The target was the PTS sugar transporter subunit IIA from Clostridium.

Target sequence: MSSNLLTERSDLFDIIEVNDTKYKNWEEVIDYLQAVFVSNGYATKDYFQYIKTDLIENEFYMLIVPGLVLLHSSPAHGAIKNAFHFMKLSNPITFGDHINNPVHVCITFSAISSDNHIQSIQKIAYMLMNKNFVNEIKKADSLEKIKEIIKNNEDKY

Starting minibinder sequence: MSDKEILEKIFKFSEEELEEFGDLLQERIDEVFEDDDDDDDEEKAVRMGMRVFRKIFKKNGVDEAKDFLAIHLYLILPYLDEILEQLQ

Predicted structure:
């Protein structure tokens, strides 16, 4: 039995979850993440409005590898606490017109300083050097398996 | 050069070094895709990435442009061998 019925955690991620909701669009996914970050005191509502604007204005550049979006903004845009959130979408979502669609995994972070922001980017970049990571997550059939995959990759470098 | 060493080098660039790197990267991409194959998904992704990189560099500055390159390392790795030799 997990420490939370529907979530887990790791050394890197404060929250690891599987989301079975059938969202209509990517904006609804961002709204869910906003609720999570705001209710946990990680970031303000404005933080997620900046993320939405950034996605649209910059051609959904946050889809950084096939099947995964890395959602973040500047510390100045309403970050309250350093936090990492990992979410597998059981029902993948299209984020605009981008070759890396559809999205099966959302990683979201907030960082309160420029140094923390850079460190957060580095940790994710190192983890994603396992080019099979997203495929392993897609095939995982339980939250416990997802946590195991994350733990095997989060400290690799 | 390992992927980790590439990443560490990118984060150490000055603004001038990052601008030069970006120019060299653009030149290499243009050279690779010089042939008339306009529907190549890889070309579209790479050119979009460079367009966004330039926007972020101009609008948000060197540190955010470095972050962009680091997260998109997979897109640029195929083009780096020649460029990295020039920067050593």

Every structure and binding outcome described here was computed, and none was measured.

## Variant 1

The interaction between the target and the p.Glu42Asp + p.Ile71Leu variant was predicted to benefit relative to the starting design. Leu71, in binder helix 4, kept isoleucine's packing against target Ile64, Leu70 and Ile121 and also reached Ile124, suggesting a better fit to this hydrophobic patch. Binder Leu7 gained contact with target Met129, while position 42 made no stable contact before or after. Both substitutions were carried forward as the reference.

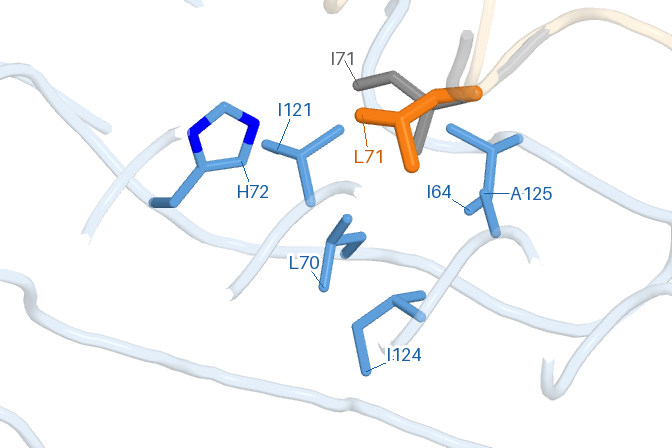
Binder p.Ile71Leu beside target Ile64, Leu70, Ile121 and Ile124, with the old side chain gray, the new one orange and target residues blue. Each close-up shows one of several predicted models, with close polar atoms joined by dashes; a bond that most other predictions lack is treated as absent in the text.

## Variant 2

With p.Lys55Tyr + p.Ala70Met, predicted binding came out much weaker than for the reference, which was retained. No reliable complex was modelled. Binder Lys55 had hydrogen-bonded to the target Glu57 backbone, and binder Ala70 had grazed target Ala125. Lost positive charge or added bulk could have been responsible.

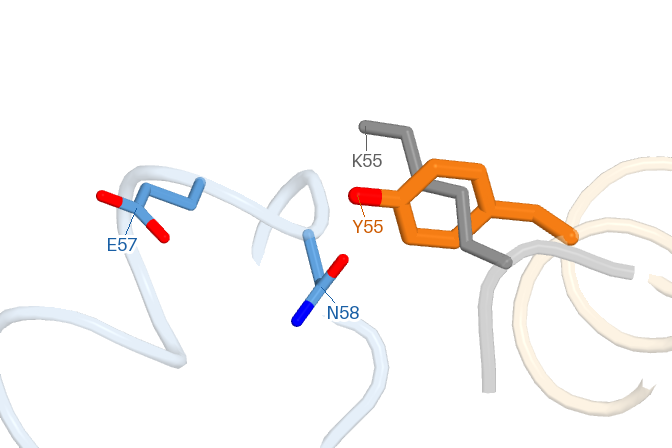
Binder p.Lys55Tyr near target Glu57 and Asn58.

## Variant 3

The change p.Glu8Lys + p.Phe11His + p.Val52Ile + p.Leu77Lys was predicted to tighten the binder's hold greatly. In helix 1, His11 preserved phenylalanine's packing on target Ile121 and Gln122, reached Ile118 and hydrogen-bonded to Gln122, plausibly because its ring combines a flat face with polar nitrogens. Binder Leu7 also engaged Gln122, and Lys77 packed on target Met129, where leucine had made no lasting contact.

Conversely, binder position 8 lost its hydrogen bond to target Tyr126, and Ile52 only brushed target Tyr61, against which valine had packed. No substitution could be credited alone, and all were carried into the new reference.

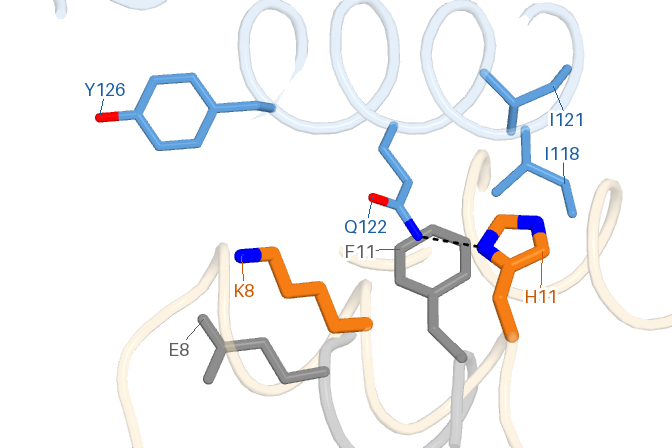
Binder p.Phe11His and p.Glu8Lys with target Ile118, Ile121, Gln122 and Tyr126.

## Variant 4

Versus the reference, p.Arg51Asn + p.Glu64Gln + p.Leu71Arg + p.Leu73Ile was predicted to bind far worse and was discarded. Its placement was uncertain. Arginine at binder position 71 probably put a charge into the hydrophobic patch, while Asn51 could not reproduce arginine's salt bridge to target Glu59. The other replaced residues had contacted target Tyr61 and Met129.

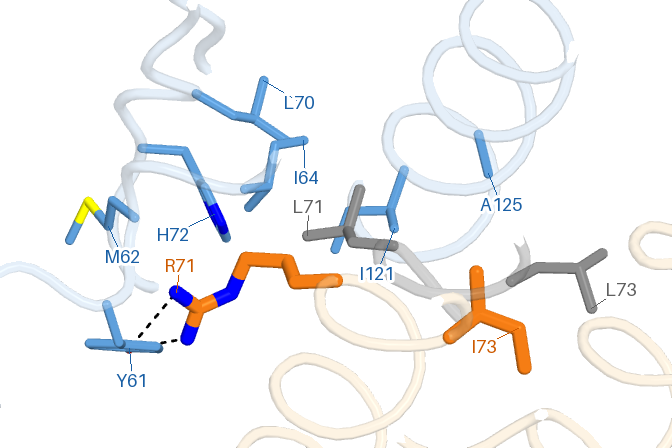
Binder p.Leu71Arg and p.Leu73Ile with target Ile64, Leu70, Ile121 and Ala125.

## Variant 5

Comparison of p.Arg51Phe + p.Lys55Asp + p.Asn60Gln + p.Leu73Tyr with the reference gave a far worse prediction and no dependable binding mode. Arg51 and Lys55, in binder helix 3, had both formed salt bridges with target Glu59. Removing these charges and introducing an aspartate likely disfavored this acidic surface. The variant was dropped.

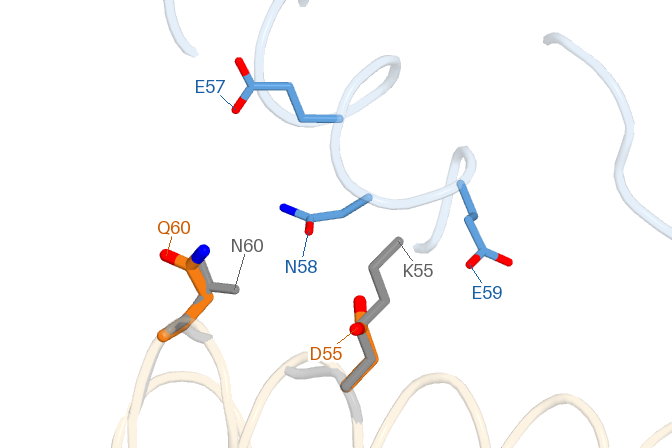
Binder p.Lys55Asp and p.Asn60Gln, superimposed on the earlier design's pose, with target Glu57, Asn58 and Glu59.

## Variant 6

Once the binder acquired p.Lys44Arg + p.Glu64Lys + p.Phe68Tyr + p.Ala70Glu, the complex was expected to be less stable, and the reference stood. Binder Lys64 turned a like-charge approach to target Asp54 into a salt bridge, but gave up glutamate's hydrogen bond to Tyr61. Binder Tyr68 still packed on target Tyr61. Binder Glu70 hydrogen-bonded to target Gln122 while His11 lost that bond, suggesting competition for the same partner.

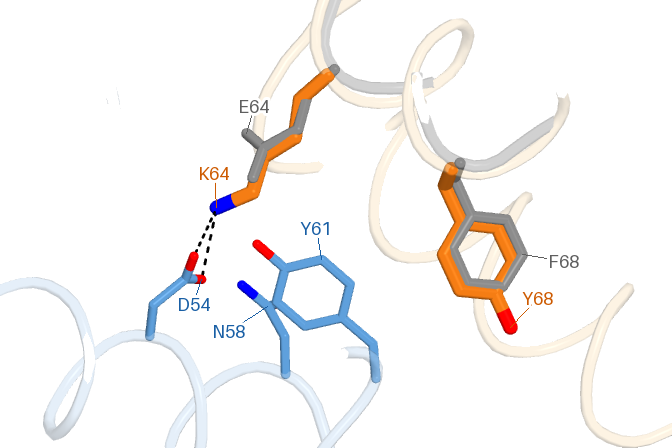
Binder p.Glu64Lys and p.Phe68Tyr with target Asp54, Asn58 and Tyr61.

## Variant 7

The interaction with the p.Leu7Phe + p.Ile56Lys variant was predicted to suffer severely, leaving no trustworthy pose, and neither substitution was kept. Binder Leu7 had nestled against target Gln122, Ala125 and Tyr126, where a rigid ring may not have fitted. Lys56 replaced a hydrophobic partner of target Tyr61 with a charged one.

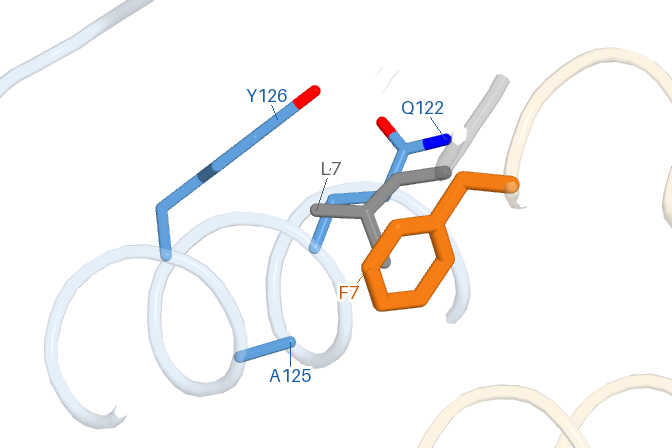
Binder p.Leu7Phe with target Gln122, Ala125 and Tyr126.

## Variant 8

With p.Lys8Tyr + p.Ala45Leu + p.Lys59Glu + p.Tyr74Lys, computed binding came out far weaker, and the variant was rejected. Its position on the target was unresolved. Binder Tyr74 had hydrogen-bonded to the target Ile64 backbone and packed on Val65, Met129 and Lys131, a role a flexible lysine seemed unlikely to fill. Reversing the charge of binder Lys59, which had bonded to target Glu57 and Asn58, may also have contributed.

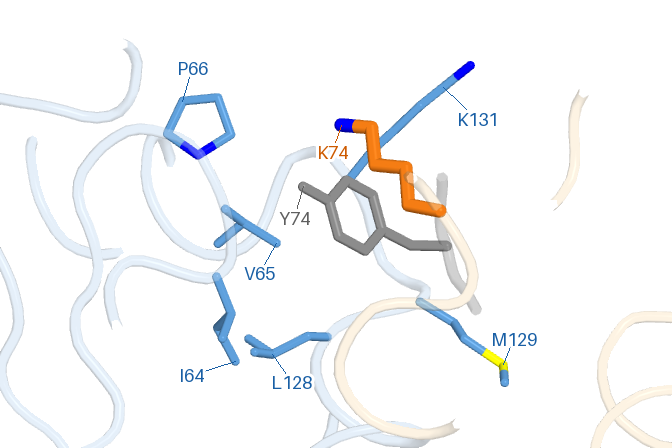
Binder p.Tyr74Lys with target Ile64, Val65, Met129 and Lys131.

## Variant 9

The change p.His11Phe + p.Asn60Ser + p.Phe68Arg + p.Tyr74Phe loosened the predicted hold markedly and was not adopted. No convincing complex emerged. Phenylalanines at binder positions 11 and 74 could not supply the side-chain hydrogen bonds of histidine and tyrosine. Since earlier designs had docked with Phe11, the lost Tyr74 hydroxyl or the charged Arg68 beside target Tyr61 were likelier causes.

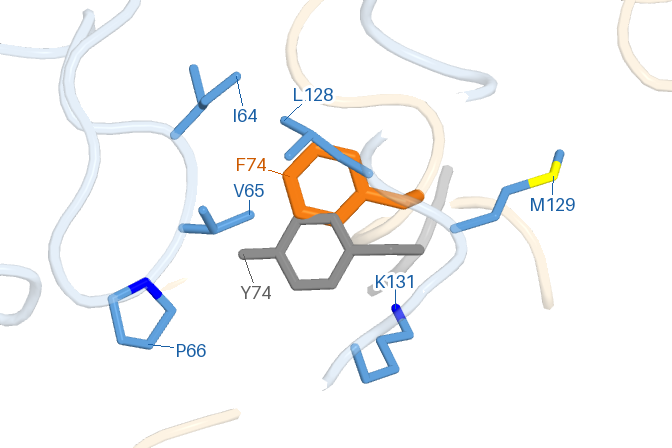
Binder p.Tyr74Phe with target Ile64, Val65, Met129 and Lys131.

## Variant 10

Versus the reference, p.Lys12Glu + p.Asp40Ser + p.Met48Ile + p.His72Asn was predicted to bind worse and was set aside. Binder Ile48 kept methionine's contact with target Ile99 but no longer reached His98, and binder Asn72 only skimmed target Ile64, where histidine had packed. Shorter side chains thus appeared to cover less surface. Binder positions 12 and 40 remained without stable contacts.

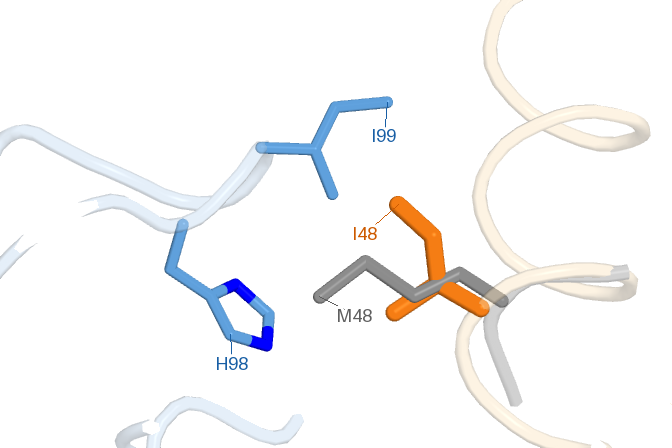
Binder p.Met48Ile with target His98 and Ile99.

## Variant 11

For p.Lys55Arg + p.Leu71Phe, the prediction was much poorer than for the reference, which stayed in place. The binder could not be positioned reliably. Arg55 conserved the charge that had paired with target Glu59, so suspicion fell mainly on binder Phe71, whose ring may have crowded the patch that leucine had filled.

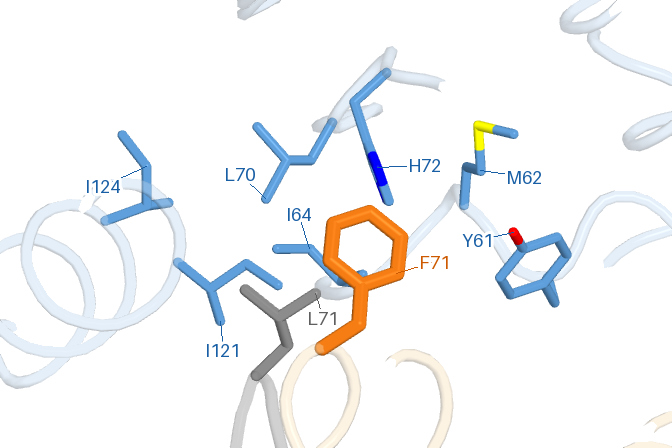
Binder p.Leu71Phe with target Ile64, Leu70, Ile121 and Ile124.

## Variant 12

With the binder carrying p.Ile56Ala + p.Tyr74Thr, the complex was expected to be far less stable, and no well-defined pose was obtained. Both substitutions shortened side chains, presumably sacrificing packing on target Tyr61 and the reach to target Ile64, Val65 and Met129. Neither was retained.

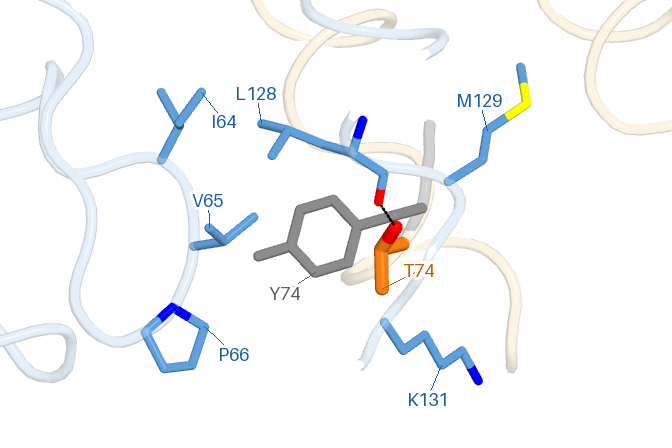
Binder p.Tyr74Thr with target Ile64, Val65, Met129 and Lys131.

## Variant 13

The interaction with the p.Lys59Ala + p.Leu71Tyr variant was predicted to suffer greatly, and the reference was unchanged. The docking was ambiguous. Binder Ala59 lacked the amine that had bonded to target Glu57 and Asn58, and binder Tyr71 was probably too bulky and polar for the hydrophobic patch.

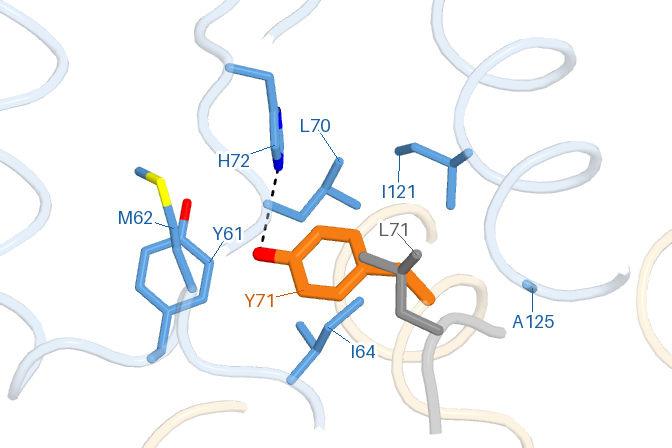
Binder p.Leu71Tyr with target Ile64, Leu70, Ile121 and Ala125.

## Variant 14

With p.His11Trp + p.Lys59Arg + p.Asp67Ala + p.Tyr74Trp, modelled binding came out much weaker, and the variant was abandoned. Binder Trp74 kept the bond to the target Ile64 backbone but exchanged Met129 and Lys131 for Pro66 and Asn100. Binder Trp11 and Ala67 lost hydrogen bonds to target Gln122 and His117, respectively, whereas Arg59 preserved lysine's bonds. The losses suggested a poorer grip on the target's helical face.

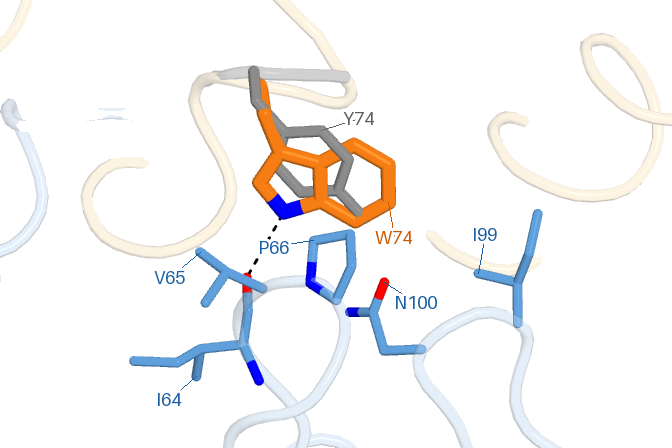
Binder p.Tyr74Trp, with the old binder superimposed on the new pose, beside target Ile64, Val65, Pro66 and Asn100.

## Variant 15

The change p.Lys8Gly + p.Phe68Gln was predicted to loosen the hold and was not kept. Binder Gln68 still packed on target Tyr61, though perhaps less favorably than an aromatic ring, and Gly8 may have destabilized binder helix 1. Contacts elsewhere were both gained and lost, and did not clearly explain the result.

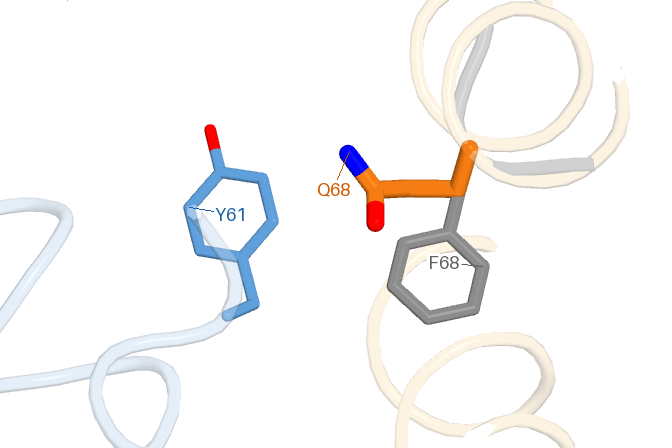
Binder p.Phe68Gln with target Tyr61.

## Variant 16

Versus the reference, p.Ile52Val + p.Phe68Ser was predicted to bind far worse, with no credible pose, and was discarded. Binder Val52 had been tolerated in earlier designs, which pointed to Ser68 as probably too small to replace phenylalanine against target Tyr61.

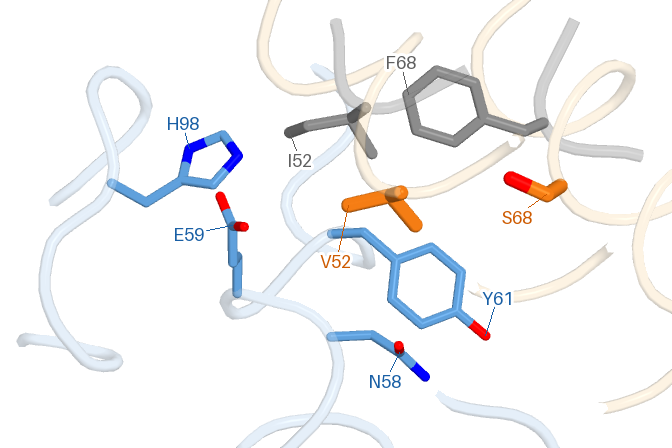
Binder p.Ile52Val and p.Phe68Ser with target Asn58, Glu59, Tyr61 and His98.

## Variant 17

The prediction for p.Lys8Thr + p.Ala45Tyr + p.Asn60Thr + p.Leu71Ile was worse than for the reference, which was retained. Binder Ile71 touched the same target residues as leucine, and Tyr45 added packing on target Pro66 and Ile99. However, binder Asp3 and Leu7 lost target Tyr126, and Tyr74 lost target Lys131, so the added contacts may have come at the expense of existing ones.

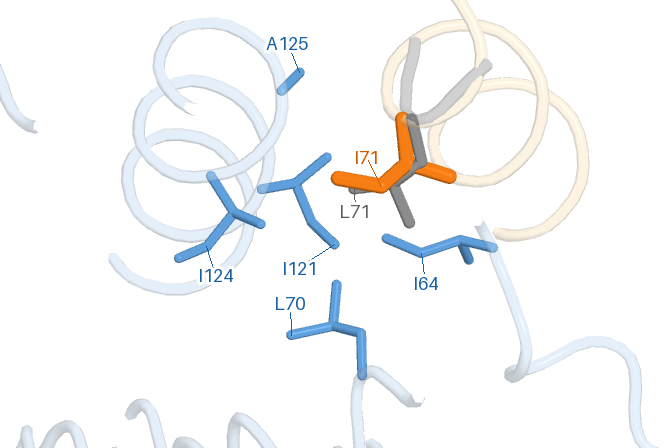
Binder p.Leu71Ile with target Ile64, Leu70, Ile121, Ile124 and Ala125.

## Final design and interface requirements

The best design was variant 3, carrying p.Glu8Lys + p.Phe11His + p.Glu42Asp + p.Val52Ile + p.Ile71Leu + p.Leu77Lys. Its interface was modelled with confidence, and it was predicted to bind far better than the starting design.

Final sequence: MSDKEILKKIHKFSEEELEEFGDLLQERIDEVFEDDDDDDDDEKAVRMGMRIFRKIFKKNGVDEAKDFLALHLYLIKPYLDEILEQLQ

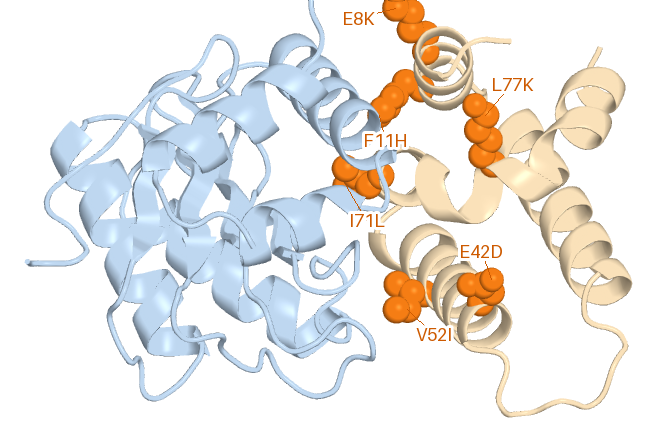
The whole final complex, with the target pale blue, the binder pale orange and side chains differing from the start shown as orange spheres.

Because substitutions were always combined, preferences at individual positions remained inferences. In binder helix 4, the predictions favored a medium aliphatic residue, preferably leucine, at position 71 against target Ile64, Leu70, Ile121 and Ile124. They also favored Tyr74 for both backbone hydrogen bonding and packing, Phe68 against target Tyr61, and Asp67 to bond with target His117.

In binder helix 1, they favored Leu7 and a compact polar ring, His11, around target Gln122. In helix 3, they favored long, positively charged side chains at positions 51, 55 and 59 facing target Glu57, Asn58 and Glu59, with hydrophobic Met48 and Ile56 covering target His98, Ile99 and Tyr61.

The predictions argued against aromatic or charged residues at binder position 71, enlargement of Ala70, replacement of Tyr74, and small or charged residues at 56 and 68. They also disfavored acidic side chains opposite the target's glutamates.